The surface this binder covers is a patch of β-strands and the loops beside them. It mixes greasy side chains (leucine, valine, phenylalanine, methionine) with many lysines and a lone strand glutamate, so a partner must offer both hydrophobic bulk and well-placed charge. The target is the UPF0235 protein A2912_02605, a bacterial protein. The binder is an 83-residue minibinder that meets it with its first and third helices. Every structure and every binding outcome below is computed; none is measured in an experiment.

Target sequence: MDILVKVIPRSSKTEIIEQKENFLKIHLKAAPEKGKANRELINFLANHFKVAKSQIEILKGLTSKNKMIRLIKNQ

Starting design, the first baseline: GGPPLPEAEARDLGGLLEEASRFLERPEPSDENRRFIAELVGAFERAVEELPAEEARREIERVYDRLFDRILEVLEEAERRRQ

In silico complex, binder last:
């Protein structure tokens, strides 16, 4: 399942602001520095979807606030 | 002045634009959305081709802001119809 995500970094709270079919807008507390924001995003999504972190992949937009995320689901 | 946007970054952001634009084909393609996508692709390509990296990134963010606003409108309408 592929999800379009817009990240807003340096927020006071990590939370989903907007959720539609295959679309998320997310506040992240992490600074936009590469690596930190991406790790926080993966952790948050894994918890939200109740999956392992290895099931969350950033397909595109690695260095961008706009990302395509793949949620790898088992059967 | 300044170096151009790295080719790998441009390919990544271009691929993202292509994938994200498919949200505007839901529930079905429209001429209005097709023209909108073409305009955004054109702006993206010009930014990559003509601007140094930092300016290109700013213009690409503007392209994505416009795209995401339109996608949200389409998804909100689709959600409202299902309810």
């Amino acid at each position: 399942m592929d999800i379009l995500v817009k990240v807003i970094p340096r927020s006071s709270k990590t939370e989903i602001i907007e959720q539609k079919e295959n679309f998320l807008k997310i506040h992240l507390k992490a600074a936009p520095e590469k690596g930190k924001a991406n790790r926080e995003l993966i952790n948050f999504l894994a918890n939200h979807f109740k999956v392992a972190k290895s099931q969350i992949e950033i397909l595109k937009g690695l260095t961008s606030k706009n990302k395509m995320i793949r949620l790898i689901k088992n059967q | 002045g300044g170096p151009p946007l790295p080719e790998a970054e441009a390919r990544d952001l271009g691929g993202l634009l292509e994938e994200a634009s498919r949200f505007l084909e839901r529930p079905e393609p429209s001429d209005e959305n097709r023209r909108f996508i073409a305009e955004l692709v054109g702006a993206f390509e010009r930014a990559v081709e003509e601007l140094p990296a930092e300016e290109a990134r700013r213009e690409i963010e503007r392209v994505y802001d416009r795209l995401f606003d339109r996608i949200l409108e389409v998804l909100e309408e689709a959600e409202r119809r299902r309810q």

Each variant is compared with the baseline, the best design so far. Helix 1 and helix 3 below always belong to the binder.

### Trial 1: p.Ile71Asp

Honestly, the p.Ile71Asp variant looks like a large step backward in predicted binding, so the baseline stays. In the baseline, Ile71 on helix 3 rests against the target's Phe23. With Asp71, the model no longer settles on a reliable placement. A likely reason is that a charged side chain is a poor partner for an aromatic ring.

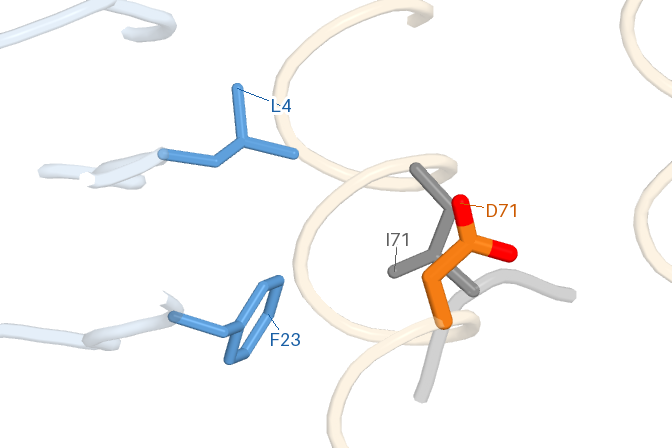
p.Ile71Asp laid onto the earlier design's pose, with the old side chain in gray, the new one in orange, and the target's Leu4 and Phe23 in blue. Each close-up shows one of several predicted models, with close polar atoms joined by dashes; only those that persist from model to model count as bonds in the text.

### Trial 2: p.Phe68Tyr

Due to p.Phe68Tyr, the predicted interaction is undermined, and the baseline is kept. Phe68, on helix 3, touches the target's Leu4, Lys6, Phe23 and Asn66. Tyr68 keeps all four and adds a hydrogen bond to the backbone of the target's Lys67. The contacts therefore don't explain the loss; perhaps the added polar hydroxyl costs more in this largely greasy spot than its bond returns.

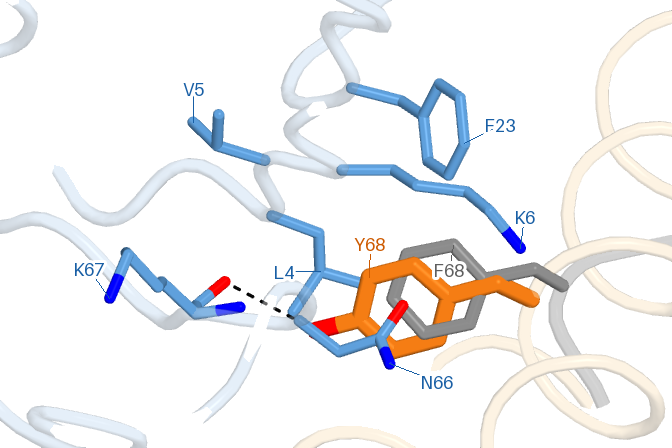
p.Phe68Tyr beside the target's Leu4, Val5, Lys6, Phe23, Asn66 and Lys67.

### Trial 3: p.Glu9Asp

p.Glu9Asp vs. the baseline, predicted binding: a large advantage to the baseline, which remains in place. Glu9, on helix 1, only grazes the target's Thr63. Asp9 carries the same charge on a shorter side chain, yet the model loses its confident placement of the binder. So slight a contact doesn't account for so large a drop.

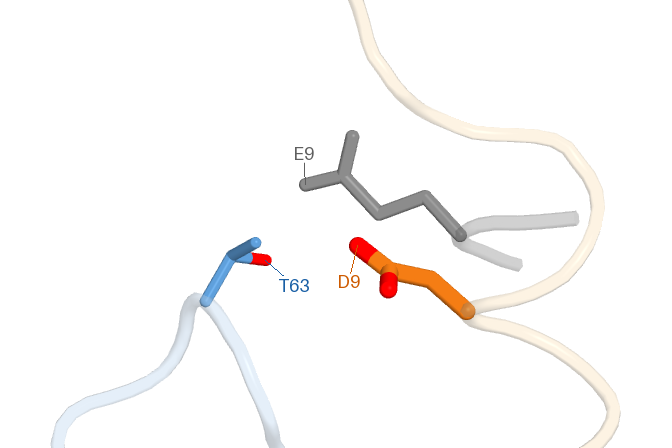
p.Glu9Asp laid onto the earlier design's pose, near the target's Thr63.

### Trial 4: p.Asp65Met + p.Leu75Gln

In terms of binding the target, p.Asp65Met + p.Leu75Gln presumably makes the binder far inferior to the baseline, which stands. Both sites are on helix 3. Asp65 forms a salt bridge with the target's Lys6, and Leu75 lies against the target's Lys20 and Phe23. Neither replacement has a dependable modelled position. One swap removes a charge that pairs with lysine and the other puts a polar group beside a ring; either could plausibly hurt, and the pair can't be separated.

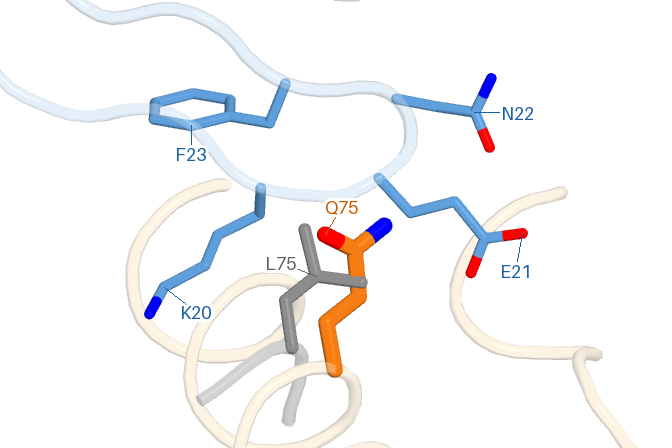
p.Leu75Gln near the target's Lys20, Glu21, Asn22 and Phe23.

### Trial 5: p.Glu76Arg

Under p.Glu76Arg, the predicted affinity of this binder moves upward, and the variant becomes the new baseline. Glu76, on helix 3, sits close to the target's Glu18, negative facing negative. Arg76 forms a salt bridge with Glu18 instead, although it also comes near the target's Lys25, which shares its positive charge. Turning a repulsion into an attraction is the likely gain. Glu61 also picks up a hydrogen bond to the target's Ser64, while a few contacts elsewhere are lost.

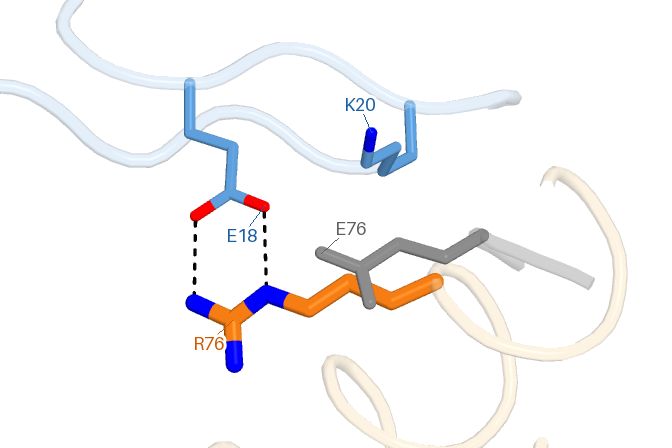
p.Glu76Arg beside the target's Glu18 and Lys20.

### Trial 6: p.Glu61Asp

Quick pass on p.Glu61Asp: it seems to hurt predicted binding, and the Arg76 baseline is retained. Glu61, near the start of helix 3, hydrogen-bonds to the target's Ser64 and to the backbone of the target's Lys65. Asp61 has no lasting contact with the target, and Asp65 loses its hydrogen bond to the target's Asn66. The shorter side chain probably can't reach what Glu61 reaches.

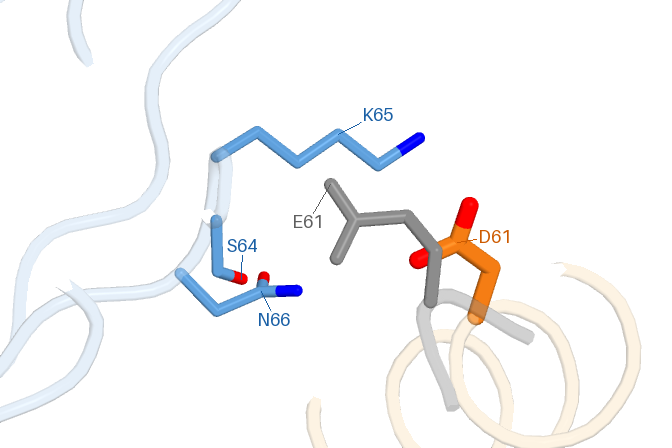
p.Glu61Asp near the target's Ser64, Lys65 and Asn66.

### Trial 7: p.Glu61Met + p.Tyr64Phe

Honestly, the p.Glu61Met + p.Tyr64Phe variant looks like a step backward in the predictions, so the baseline doesn't change. Met61 still touches the target's Lys65 but gives up both of Glu61's hydrogen bonds, as an uncharged, nonpolar side chain would. Phe64 keeps Tyr64's contact with the target's Asn66. The contacts point toward position 61, but the two replacements were not tested apart.

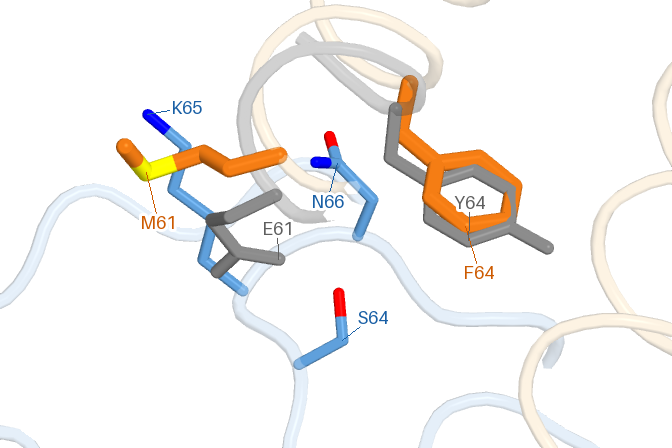
p.Glu61Met and p.Tyr64Phe near the target's Ser64, Lys65 and Asn66.

### Trial 8: p.Glu19Asp + p.Ala20Pro

Due to p.Glu19Asp + p.Ala20Pro, the predicted interaction is severely undermined, and the baseline holds. These neighbors on helix 1 touch the target's Met68 (Glu19) and Leu4 (Ala20). After the change, neither has a trustworthy modelled position. Proline generally disrupts a helix when placed within it, which makes it the natural suspect, though the pair leaves this unproven.

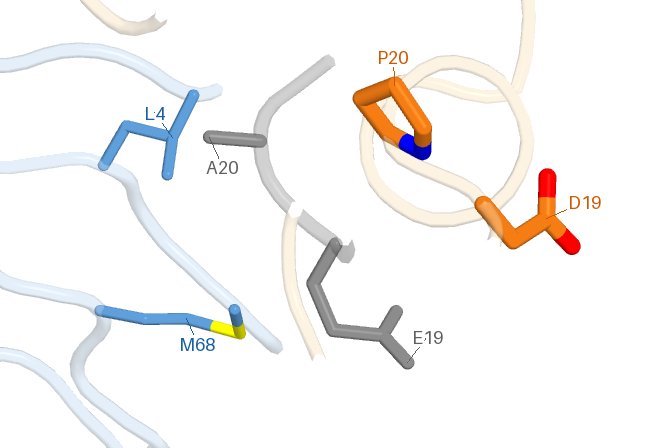
p.Glu19Asp and p.Ala20Pro near the target's Leu4 and Met68.

### Trial 9: p.Leu16Trp

p.Leu16Trp vs. the baseline, predicted binding: advantage to the baseline, which is carried on. Leu16, on helix 1, nestles among the target's Lys60, Lys67 and Met68. Trp16 gains the target's Leu59 but drops Lys67. Meanwhile Glu9 loses its contacts with the target's Thr63, and Asp12 its hydrogen bond to the backbone of the target's Gly61. The bulkier ring may be too large to fit without disturbing its neighbors.

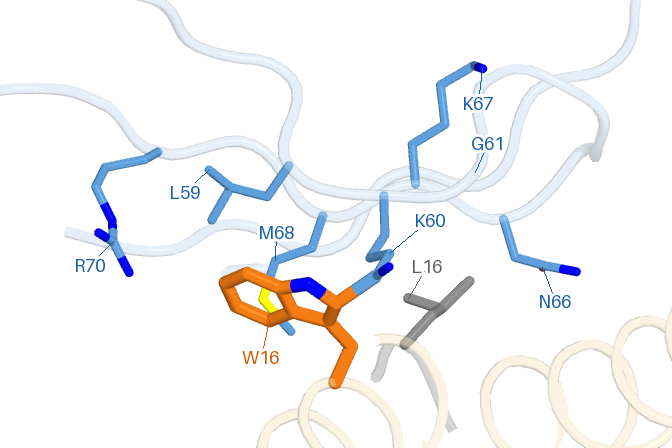
p.Leu16Trp among the target's Leu59, Lys60, Gly61, Asn66, Lys67, Met68 and Arg70.

### Trial 10: p.Glu19Ala + p.Pro27Val

In terms of binding the target, p.Glu19Ala + p.Pro27Val presumably makes the binder superior to the baseline, and it takes over that role. Ala19 still touches the target's Met68, as Glu19 did. Position 27, at the far end of helix 1, has no steady contact before or after. Leu16 gains the target's Asn66. A small, uncharged residue may suit Met68 better than a glutamate, but the contacts change little and the credit can't be divided.

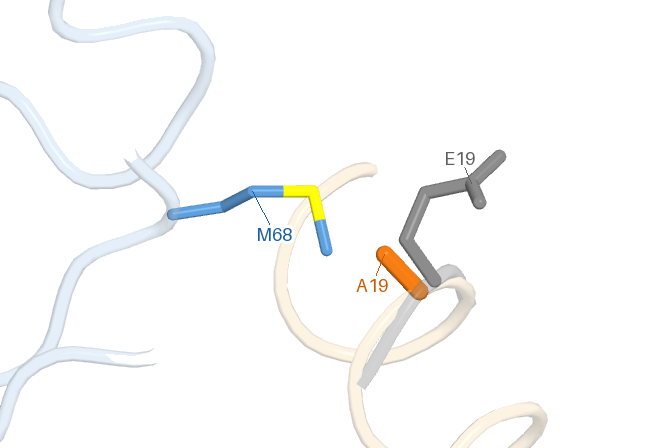
p.Glu19Ala beside the target's Met68.

### Trial 11: p.Leu72Tyr + p.Arg76Glu

Under p.Leu72Tyr + p.Arg76Glu, the predicted affinity of this binder moves sharply downward, and the baseline is unchanged. Tyr72, on helix 3, keeps Leu72's contacts with the target's Glu18 and Phe23 and adds Lys20. Glu76 gives up Arg76's salt bridge with Glu18, and Asp65 loses polar contacts with the target's Lys65 and Asn66. Restoring a negative charge near Glu18 probably contributes, but Tyr72's share is unknown.

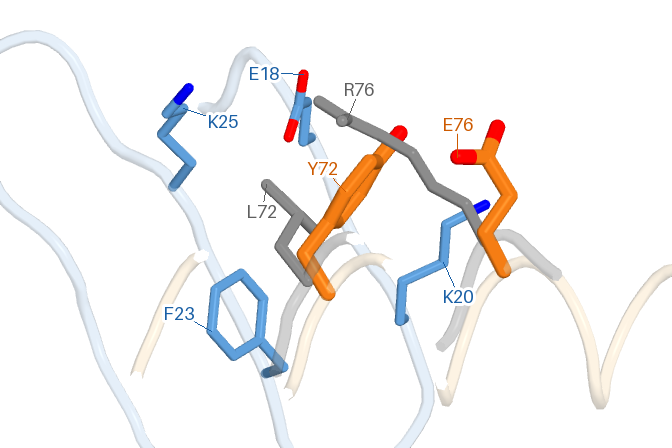
p.Leu72Tyr and p.Arg76Glu near the target's Glu18, Lys20, Phe23 and Lys25.

### Trial 12: p.Glu9Gln + p.Phe68Tyr

Quick pass on p.Glu9Gln + p.Phe68Tyr: it seems to hurt predicted binding, leaving the baseline in place. Gln9 still touches the target's Thr63 but loses the hydrogen bond Glu9 makes there. Tyr68 again keeps the phenylalanine's contacts and bonds to the backbone of the target's Lys67. The same tyrosine also fared worse alone, so it may well contribute here, with Gln9's part unresolved.

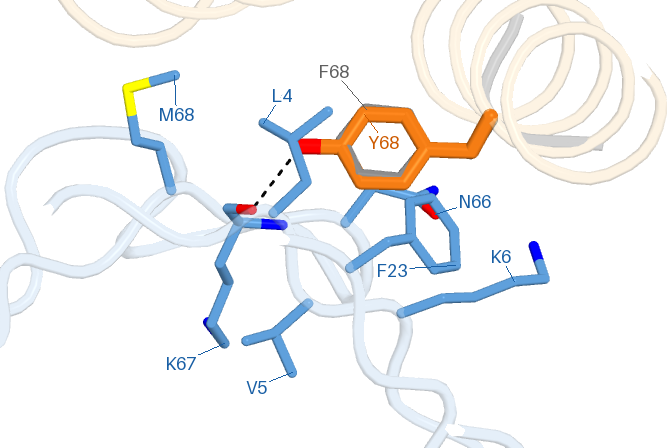
p.Phe68Tyr near the target's Leu4, Val5, Lys6, Phe23, Asn66, Lys67 and Met68.

### Trial 13: p.Glu54Asp

Honestly, the p.Glu54Asp variant looks like a wash in predicted binding, and the baseline is kept. Position 54, on helix 3, has no steady contact with the target in either form. A same-charge swap away from the interface would be expected to matter little.

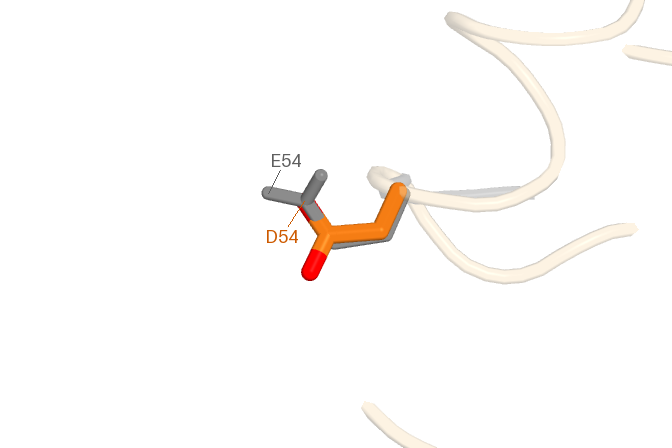
p.Glu54Asp, with no target residue close enough to be drawn.

### Trial 14: p.Ala19Ile + p.Glu79Gln

Due to p.Ala19Ile + p.Glu79Gln, the predicted interaction is essentially undisturbed, so the baseline stays. Ile19 keeps the contact with the target's Met68. On helix 3, Gln79 trades Glu79's salt bridge with the target's Lys20 for a hydrogen bond to the same lysine. Each new side chain keeps its old partner, which fits the tie, though opposing effects could also cancel.

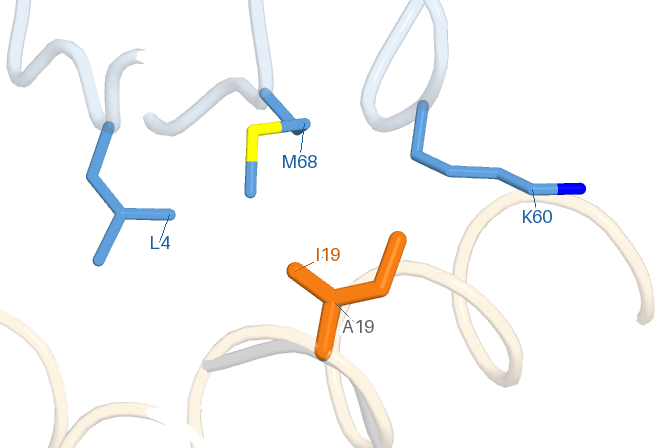
p.Ala19Ile near the target's Leu4, Lys60 and Met68.

### Trial 15: p.Leu16Phe + p.Phe23Met

p.Leu16Phe + p.Phe23Met vs. the baseline, predicted binding: a large advantage to the baseline, which persists. Both sites are on helix 1. Phe16 keeps all of Leu16's contacts and adds the target's Leu4; Met23 still touches the target's Leu4 and Asn22. Glu9 and Ala19 lose their contacts with Thr63 and Met68. Extra bulk at 16 may again disturb its surroundings, but the contacts don't explain so large a loss.

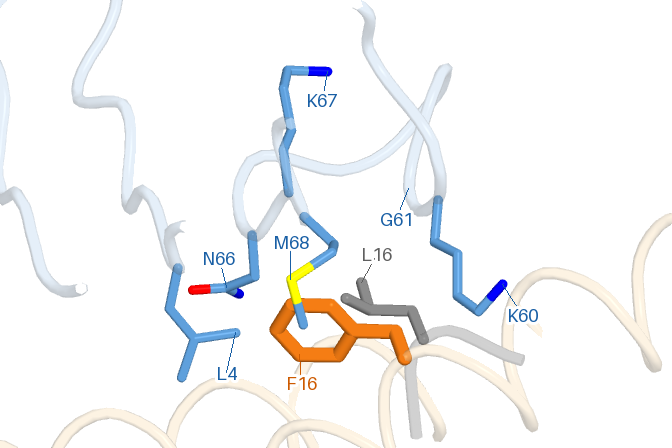
p.Leu16Phe among the target's Leu4, Lys60, Gly61, Asn66, Lys67 and Met68.

### Trial 16: p.Tyr64Leu

In terms of binding the target, p.Tyr64Leu presumably makes the binder superior to the baseline, and it becomes the new one. Leu64, on helix 3, touches the target's Asn66 just as Tyr64 did, while Asp65 loses a salt bridge with the target's Lys65. Nothing in the contacts accounts for the gain; a smaller, nonpolar side chain may simply sit more easily here.

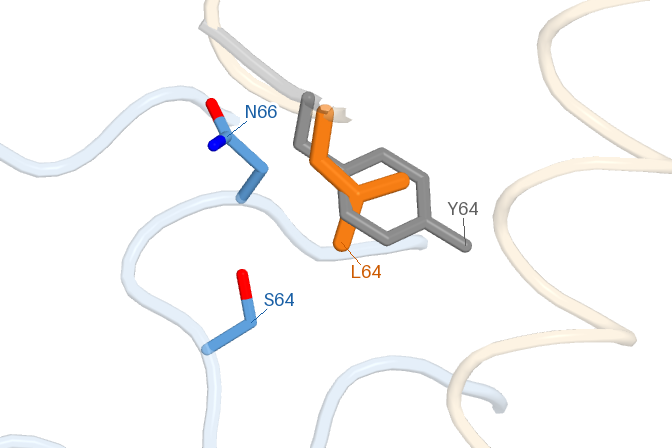
p.Tyr64Leu near the target's Ser64 and Asn66.

### Trial 17: p.Ile71Lys + p.Leu75Ile

Under p.Ile71Lys + p.Leu75Ile, the predicted affinity of this binder moves downward, and the Leu64 baseline remains. Lys71 gains a hydrogen bond to the target's Asn22 and keeps the target's Phe23, but loses Leu4. Ile75 keeps the target's Lys20 and loses Phe23. Less greasy contact is a plausible cause, shared between the two in unknown proportion.

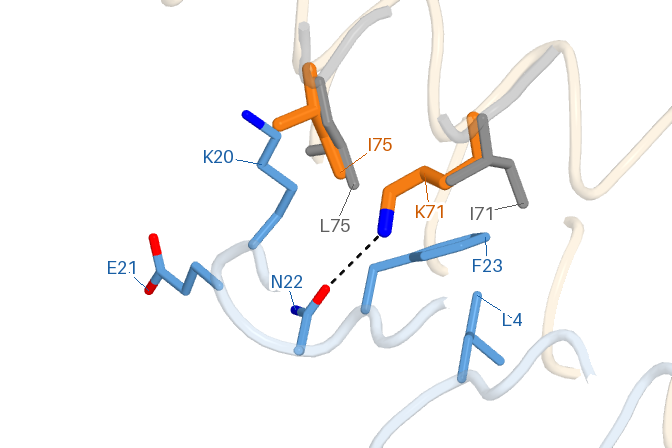
p.Ile71Lys and p.Leu75Ile near the target's Leu4, Lys20, Glu21, Asn22 and Phe23.

### Trial 18: p.Phe23Asn + p.Leu72Ile

Quick pass on p.Phe23Asn + p.Leu72Ile: it seems binding-neutral in the predictions, and the baseline is not replaced. Asn23, on helix 1, keeps the target's Leu4 but loses Asn22. Ile72 holds Leu72's contacts with the target's Glu18 and Phe23, as a similar aliphatic side chain might. Why losing the binder's aromatic ring costs so little is unclear.

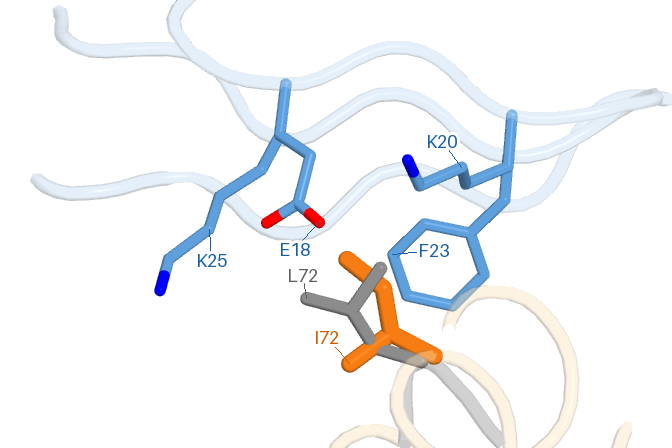
p.Leu72Ile near the target's Glu18, Lys20, Phe23 and Lys25.

### The overall best

The best design is the p.Tyr64Leu variant, which also carries p.Glu76Arg, p.Glu19Ala and p.Pro27Val. It is predicted to bind far better than the starting design.

Final design: GGPPLPEAEARDLGGLLEAASRFLERVEPSDENRRFIAELVGAFERAVEELPAEEARREIERVLDRLFDRILEVLREAERRRQ

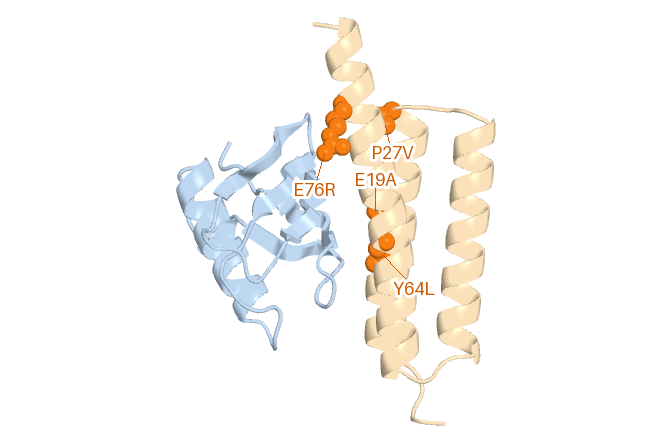
The whole final complex, with the target in pale blue, the binder in pale orange, and the side chains that differ from the start as orange spheres.

### What this target wants from a binder

The predictions favor a greasy stripe on helix 3, flanked by matched charges. Phe68 should stay phenylalanine, since tyrosine does worse alone and in a pair. Position 71 wants a hydrophobic side chain: aspartate fails badly, and lysine does worse in a pair. Leucine is the safe choice at 75, while 72 seems to accept leucine or isoleucine. Leucine is also preferred at 64 over tyrosine.

Charge should answer charge. Arginine at 76 suits the target's Glu18, and glutamate there is best avoided. Asp65 pairs with Lys6, and Glu79 with Lys20, where glutamine appears tolerable. Glu61 and Glu9 favor full-length glutamate; shortening either to aspartate is predicted to hurt.

On helix 1, Leu16 is better left alone, as larger aromatic side chains fare worse, though phenylalanine was tried only in a pair. Position 19 seems content with alanine or isoleucine. Proline at 20 is a risk, and position 23 remains unsettled, because its replacements were all tested in pairs, with mixed results.